# Substitutions at a nanobody interface with HypA

The nanobody examined here covers a helix, an adjoining loop and an exposed strand edge on HypA, a hydrogenase maturation factor from Pseudomonadota. All structures and binding outcomes below are computed rather than measured.

Target sequence: MPPMHELALADEMVALIEAAARQQGFRRARVVRLEVGALACVEPQALQWAFEAASQGTCAEGAELVWLRVAAKGLCPACGQRQGLATLYDACMACGHLPMQVASGTELRVRDLDVE

Starting nanobody: EVQLVESGGGLVQPGGSLRLSCAASGFTSDDYYESWVRQAPGKGLEWIGRISYRGSTEYNPSLKSLVTISRDNSKNTLYLQMNSLRAEDTATYYCARHVKFTRSSSEVYIEVFYWGQGTTVTVSS

Backbone model:
């Protein structure tokens, strides 16, 4: 049984692609490129499987998913230090403040489509 | 049914000129960009340049002196003029149309790329 998180995400992705198809008139999405943050809690194989299931009978059926990694970055609210993040709980390397403000790395979104 | 069809490729001698065409049909939006991209045998994709519906152009700096992108809105056709062709310009040339999609209540957009099938240019003496 696929996790509920990935199933819900796949349903939303397919709905978005279908809405784009209705607006623009394309019939098939060939490639779907996803921005996936380094700190996004998404299992790639589970999302792949969920997308394949959700896309059946839609313009997204059979589309290739391409994963575009988005680096995790933080901004210290105390001193303004900008740094990479390994977790949501990294401390500021300059002043020790915790938590860092997450500037990027939690994204999960469709960036673009190749269509026909 | 939306479609992009390239034409005008073929064999040309070094130093020659060639104009490629990309006929678009079935599109309903006039808020888009169009691009030319090429792929030499065994190489990756190389961006040549783009033009907006309103005529604004941008070019790959390394190709800027050799190419001109234009379009005829009445024919819905994109052109690539290439001059002083060299053997290294041998490639399959693709046109693409870039159309944004946004939901009416959202600031988020998706770029939708439509690609043609490509037309082959061979520069050989």
């Amino acid at each position: 049984m696929p996790p509920m998180h990935e199933l819900a995400l796949a349903d939303e992705m397919v709905a978005l692609i279908e809405a784009a198809a209705r607006q623009q008139g394309f019939r098939r999405a060939r490639v779907v490129r996803l921005e996936v943050g380094a700190l996004a809690c998404v299992e790639p194989q589970a999302l792949q499987w969920a997308f394949e299931a959700a896309s059946q009978g839609t313009c997204a059926e059979g589309a290739e998913l391409v994963w575009l990694r988005v680096a995790a970055k933080g901004l210290c609210p105390a001193c303004g230090q900008r740094q990479g993040l390994a977790t949501l709980y990294d401390a500021c390397m300059a002043c020790g403040h915790l938590p860092m403000q997450v500037a990027s790395g939690t994204e999960l979104r469709v960036r673009d489509l190749d269509v026909e | 049914e939306v479609q992009l069809v390239e034409s005008g490729g073929g064999l040309v001698q070094p130093g020659g000129s060639l104009r490629l065409s990309c006929a678009a049909s079935g599109f309903t939006s006039d808020d888009y960009y169009e691009s030319w991209v090429r792929q030499a045998p065994g190489k990756g994709l190389e961006w040549i340049g783009r033009i907006s519906y309103r005529g604004s152009t941008e070019y790959n700096p390394s190709l800027k002196s050799l190419v001109t992108i234009s379009r005829d809105n009445s024919k819905n056709t994109l052109y690539l003029q290439m001059n002083s062709l060299r053997a290294e310009d041998t490639a399959t040339y693709y046109c693409a149309r870039h159309v944004k999609f946004t939901r009416s209540s959202s600031e988020v957009y998706i770029e939708v790329f439509y690609w043609g099938q490509g037309t082959t240019v061979t520069v050989s003496s």

Numbering is sequential along each chain, and residues belong to the binder unless assigned to the target. Initially, CDR3 residues 99 to 103 lie against the helix, while residues 111 and 113 form backbone hydrogen bonds with the strand. Each round modifies the template, meaning the best design so far.

## Round 1: F101Y and V112I

F101 rests on target A19, A20 and Q23, and V112 on target Q24, F26 and V115. The F101Y/V112I variant is predicted to bind about as strongly as the template, which is retained. Both new residues keep the same partners, suggesting room for an added hydroxyl and an extra carbon.

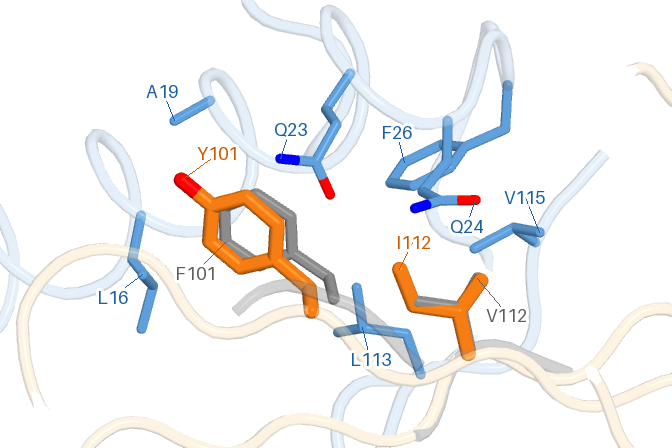
F101Y and V112I, with old side chains in gray, new ones in orange, and target residues including A19, Q23, F26 and V115 in blue. In every panel, a dashed line is a polar contact in that particular model; the text goes by what most predictions agree on, which may be fewer bonds.

## Round 2: K100E and F113R

K100 makes a backbone hydrogen bond to target Q24, while F113 lies against target D112 and D114 and pairs with the backbone of target L113 and V115. Following K100E and F113R, predicted binding is greatly enhanced, and the variant becomes the template.

The backbone bonds persist, T102 gains one to target Q23, and E111 now touches target D112. R113 forms salt bridges with both aspartates, which plausibly outweigh its proximity to the positive target R33, although the two substitutions are not tested separately.

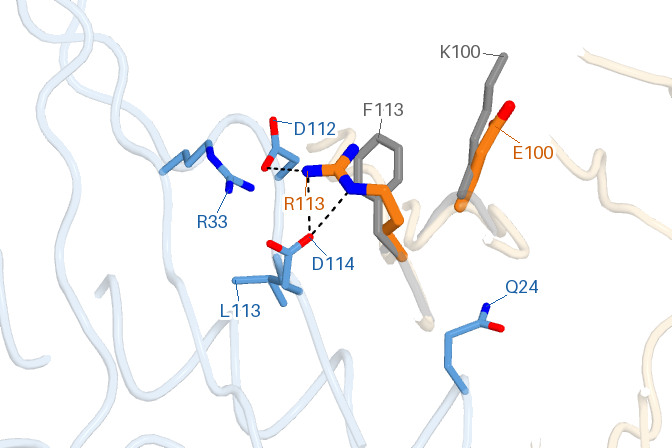
K100E and F113R with target Q24, R33, D112 and D114.

## Round 3: I110R and Y114N

I110 contacts target V110, D112 and L113; Y114 covers target F26 and V115 and hydrogen-bonds to the backbone of target Q24. The I110R/Y114N change severely hurts modelled binding and is discarded. No reliable pose emerges, possibly because both replacements bring polar groups to largely hydrophobic surfaces.

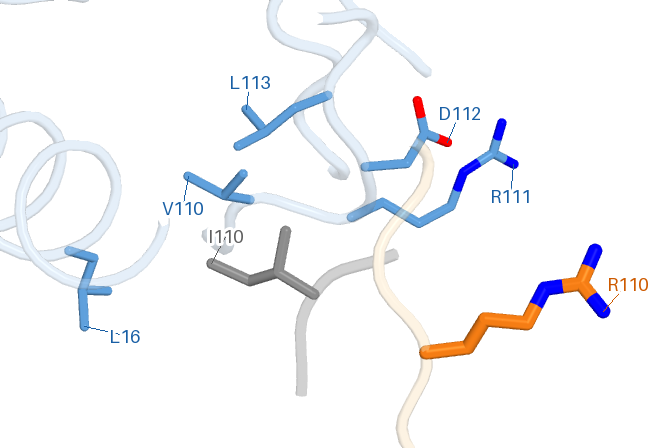
I110R laid onto the template's pose, near target L16, V110 and L113.

## Round 4: F101N and R113H

F101 spans target A19, A20 and Q23, and R113 bridges the two target aspartates. If F101N and R113H are introduced, HypA is expected to find the binder a looser partner, so the template stands.

N101 reaches only target A20, and H113 keeps the backbone pairing without the salt bridges. Reduced helix coverage and lost charge may both contribute.

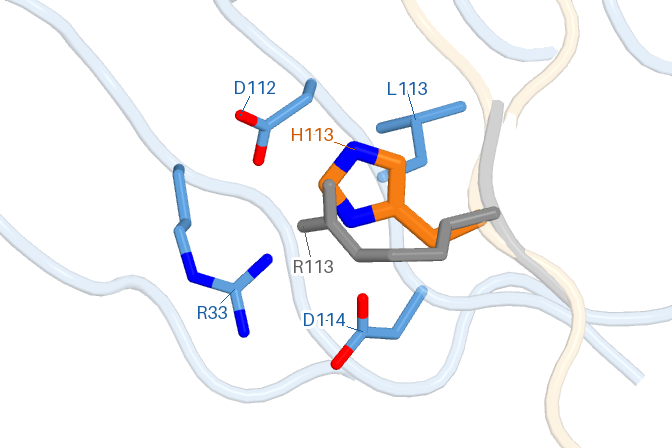
R113H beside target R33, D112 and D114.

## Round 5: E111R and R113Y

E111 pairs with the backbone of target R111 and L113 and touches target D112, one of the salt-bridge partners of R113. The E111R/R113Y variant is computed to bind about as well as the template and is not adopted.

Y113 lies on the aspartates without bridging them, but binder R111 now forms a salt bridge with target D112, despite the nearby target R111. Relocating the positive charge may compensate for its removal at 113.

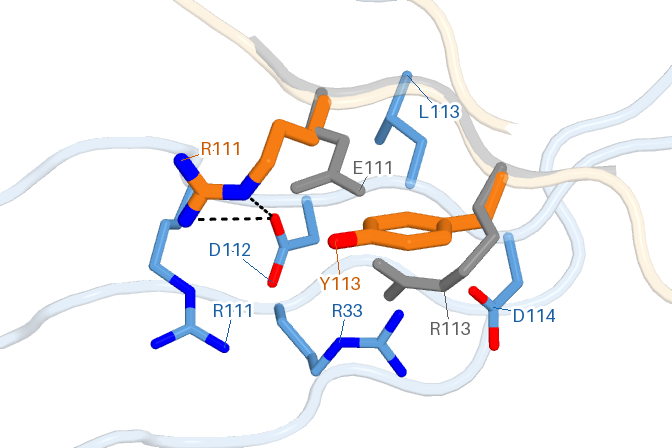
E111R and R113Y with target R33, R111, D112 and D114.

## Round 6: E100P and R113Y

E100 has a backbone hydrogen bond to target Q24, and R113 engages target D112 and D114. Following E100P and R113Y, predicted binding is reduced, leaving the template in place.

P100 preserves its bond, while Y113 again forms no salt bridge. The absence of a compensating arginine at 111 could explain the difference from round 5, as could a cost of proline.

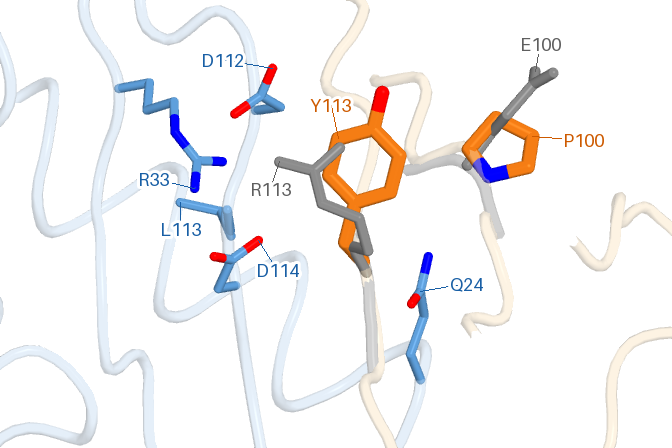
E100P and R113Y with target Q24, D112 and D114.

## Round 7: E111D and R113F

E111 and R113 together supply backbone bonds to target R111, L113 and V115. The E111D/R113F change sharply hurts predicted binding and is set aside. The variant cannot be placed with confidence. Phenylalanine forfeits the salt bridges, but the starting design docks with it, so aspartate, a poor strand former, may add to the loss.

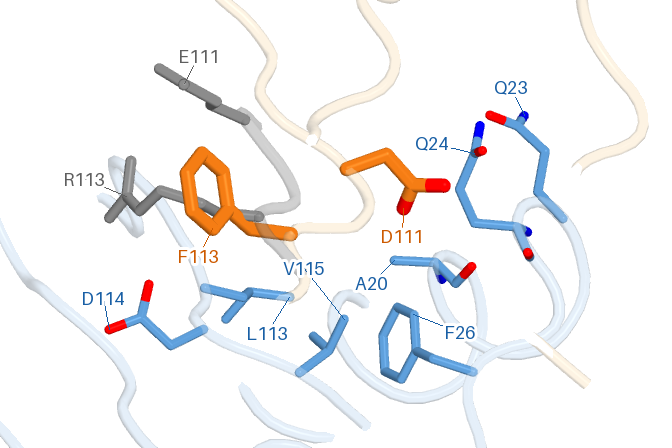
E111D and R113F superimposed on the template's pose, with target L113, D114 and V115.

## Round 8: R103W and R113F

R103 only grazes target L16 and A19, whereas R113 holds both target aspartates. With R103W and R113F, HypA is expected to find the nanobody a far looser partner, and neither is kept. The pose is uncertain; removing two positive charges while adding a bulky ring is a possible cause.

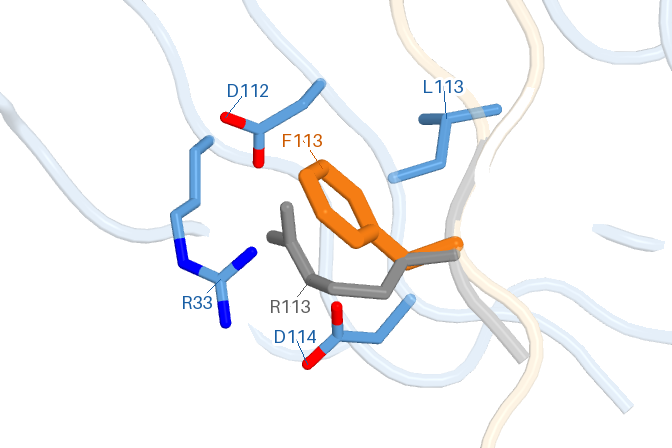
R113F near target R33, D112 and D114.

## Round 9: F101Q and V112L

F101 sits on the target helix, and V112 against target F26 and V115. The F101Q/V112L variant is predicted to bind far less strongly than the template, which remains. No dependable pose is available. Glutamine removes the aromatic surface, and leucine lacks the strand-favoring β-branch of valine and isoleucine, so either could be responsible.

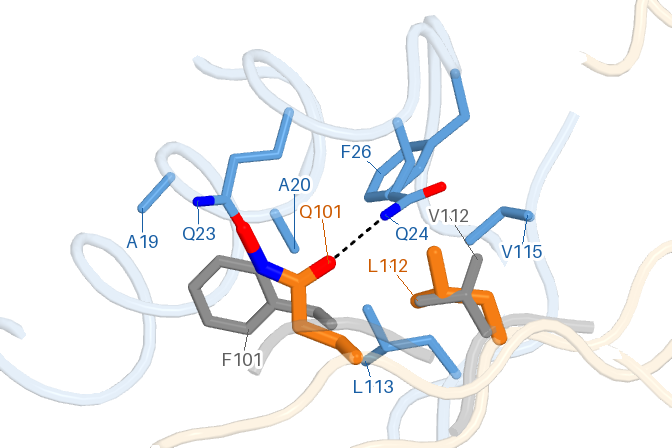
F101Q and V112L with target A19, A20, F26 and V115.

## Round 10: T28I and Y109P

T28, in CDR1, has no steady target contact, and Y109 brushes target V110 and R111. Following T28I and Y109P, computed binding is enhanced, and both enter the template.

I28 lightly touches target Q23, P109 makes a backbone hydrogen bond to target R109, and F101 extends to target L16, although T102 loses its bond to target Q23. Proline may hold the loop in a shape suited to the strand edge.

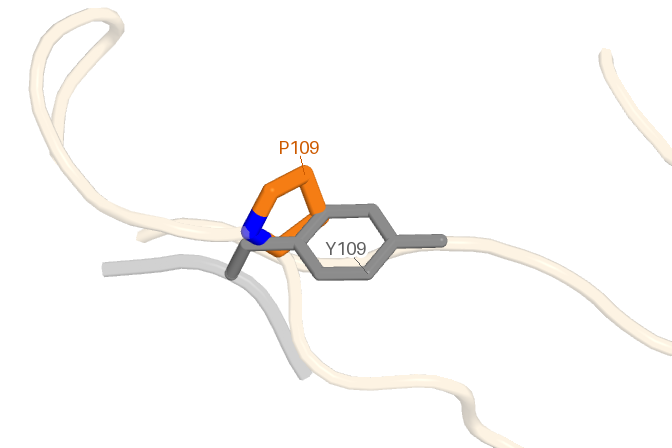
Y109P, with no target residue close enough to be drawn.

## Round 11: I28T and V112I

I28 skims target Q23, and V112 contacts target F26 and V115. The I28T/V112I change is roughly neutral for predicted binding, so the template keeps I28 and V112.

T28 makes the same marginal contact, and I112 adds target Q24. Since V112I also appears in the neutral first round, this suggests that Y109P matters more than T28I in round 10.

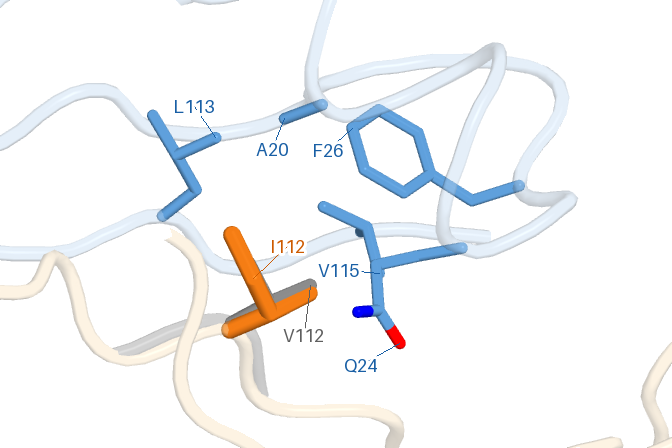
V112I among target Q24, F26 and V115.

## Round 12: R113N and Y114D

R113 bridges target D112 and D114, while Y114 lies over target F26 and V115. If R113N and Y114D are built in, HypA is predicted to find the binder a much looser partner, and the template is unchanged. No pose is well supported, perhaps because the salt bridges are forfeited just as an acid arrives at a hydrophobic patch.

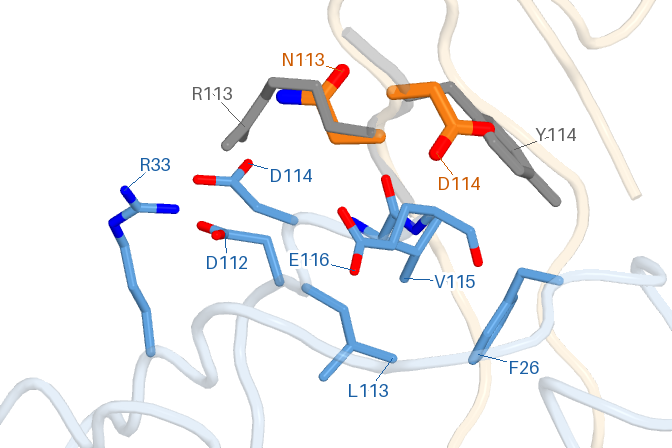
R113N and Y114D laid onto the template's pose, with target F26, D112, D114 and V115.

## Round 13: F101L and E111W

F101 covers target L16, A19, A20 and Q23, and E111 bonds to the backbone of target R111 and L113. The F101L/E111W variant is modelled to bind far less strongly than the template and is dropped.

W111 keeps the backbone bonds, but L101 contacts target A20, Q23 and Q24. V99, R103 and Y114 lose their packing against target Q24, L16 and F26, respectively, which suggests that the pair unsettles the wider loop.

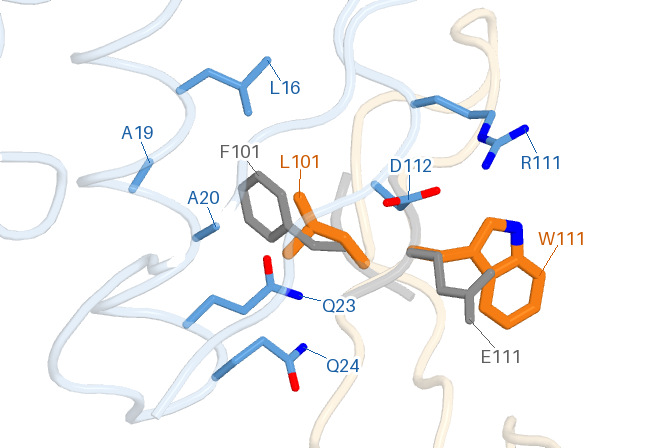
F101L and E111W with target L16, A20, Q23, R111 and D112.

## Round 14: V108K and Y114M

V108 leans on target R109; Y114 contacts target F26 and V115 and bonds to the backbone of target Q24. Following V108K and Y114M, predicted binding is enhanced, and the variant becomes the template.

K108 still meets target R109, and M114 retains only target V115. New backbone bonds join V2 to target G25 and W115 to target V115. The slimmer, still hydrophobic methionine may let the framework approach, although its effect is not isolated, and the contacts reveal no benefit from lysine.

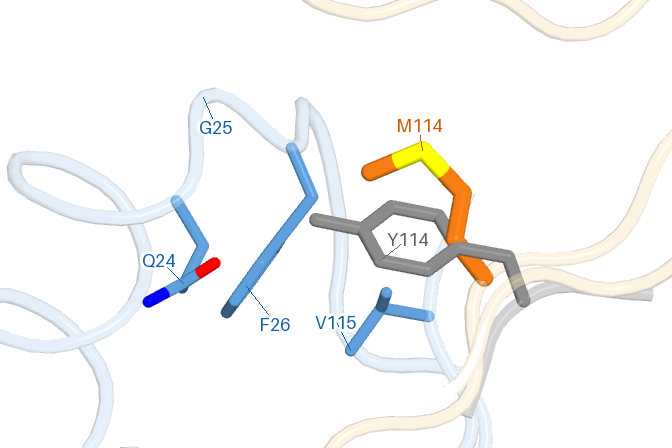
Y114M beside target Q24, G25, F26 and V115.

## Round 15: V112E and R113M

V112 nestles against target F26 and V115, next to the salt bridges of R113. The V112E/R113M change greatly hurts computed binding and is not carried forward. The pose is unresolved, but a charge at a nonpolar site and the loss of one beside the target aspartates are both plausible penalties.

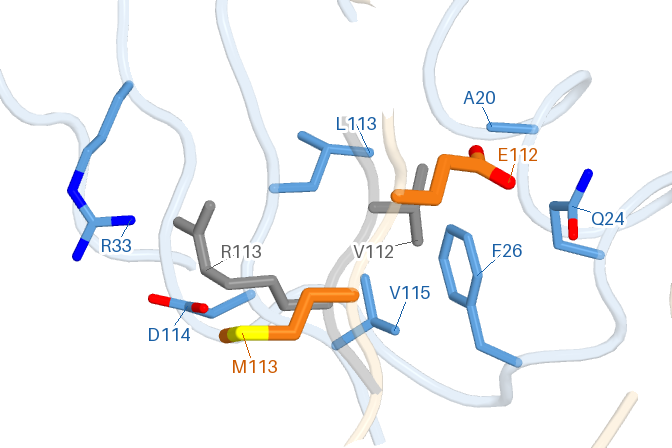
V112E and R113M superimposed on the template's pose, with target F26, R33, D114 and V115.

## Round 16: E111F and R113K

E111 pairs with the target strand, as does R113, which also bridges target D112 and D114. With E111F and R113K, HypA is expected to find the nanobody a looser partner, and the template stands.

Backbone pairing survives, but K113 forms neither salt bridge, R103 loses one with target E12, and F101 leaves target L16. Arginine's broad guanidinium group may matter beyond its charge, though F111 could share responsibility.

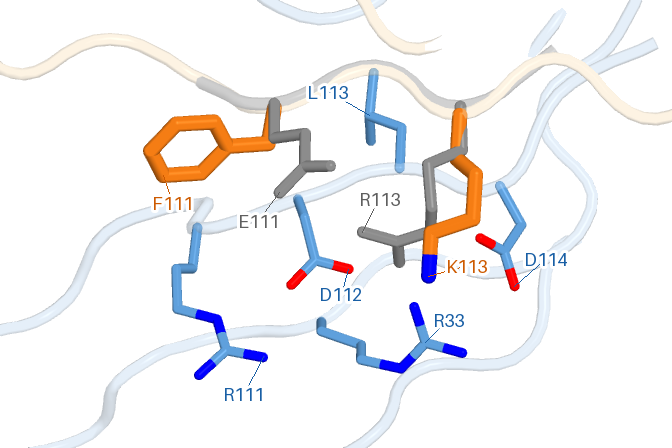
E111F and R113K with target R33, R111, D112 and D114.

## The resulting design and what HypA favors

The best design comes from round 14. It carries T28I, K100E, V108K, Y109P, F113R and Y114M, has a confidently modelled interface, and is predicted to bind far better than the starting nanobody.

Final sequence: EVQLVESGGGLVQPGGSLRLSCAASGFISDDYYESWVRQAPGKGLEWIGRISYRGSTEYNPSLKSLVTISRDNSKNTLYLQMNSLRAEDTATYYCARHVEFTRSSSEKPIEVRMWGQGTTVTVSS

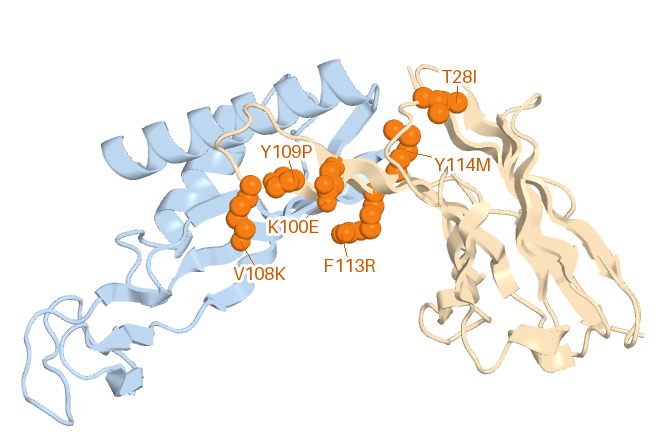
The final complex, with HypA in pale blue, the binder in pale orange, and side chains that differ from the start as orange spheres.

The predictions favor a binder that pairs with the target strand through the backbone at 111, 113 and 115, with side chains matched to two kinds of surface. Toward target D112 and D114 they favor arginine at 113, with arginine at 111 a possible alternative. Toward the nonpolar surface of target L16, A19, A20, F26 and V115, they favor an aromatic ring at 101, isoleucine at 110, valine or isoleucine at 112, and a hydrophobic residue such as methionine at 114. Proline at 109 appears helpful, while salt bridges from R103 to target E12 and from E1 to target R27 flank the site.

Because every round pairs two substitutions, individual preferences remain inferences. With that limit, the predictions argue against losing the ring at 101, placing charged or small polar residues at 110, 112 or 114, and leaving the target aspartates without an arginine partner.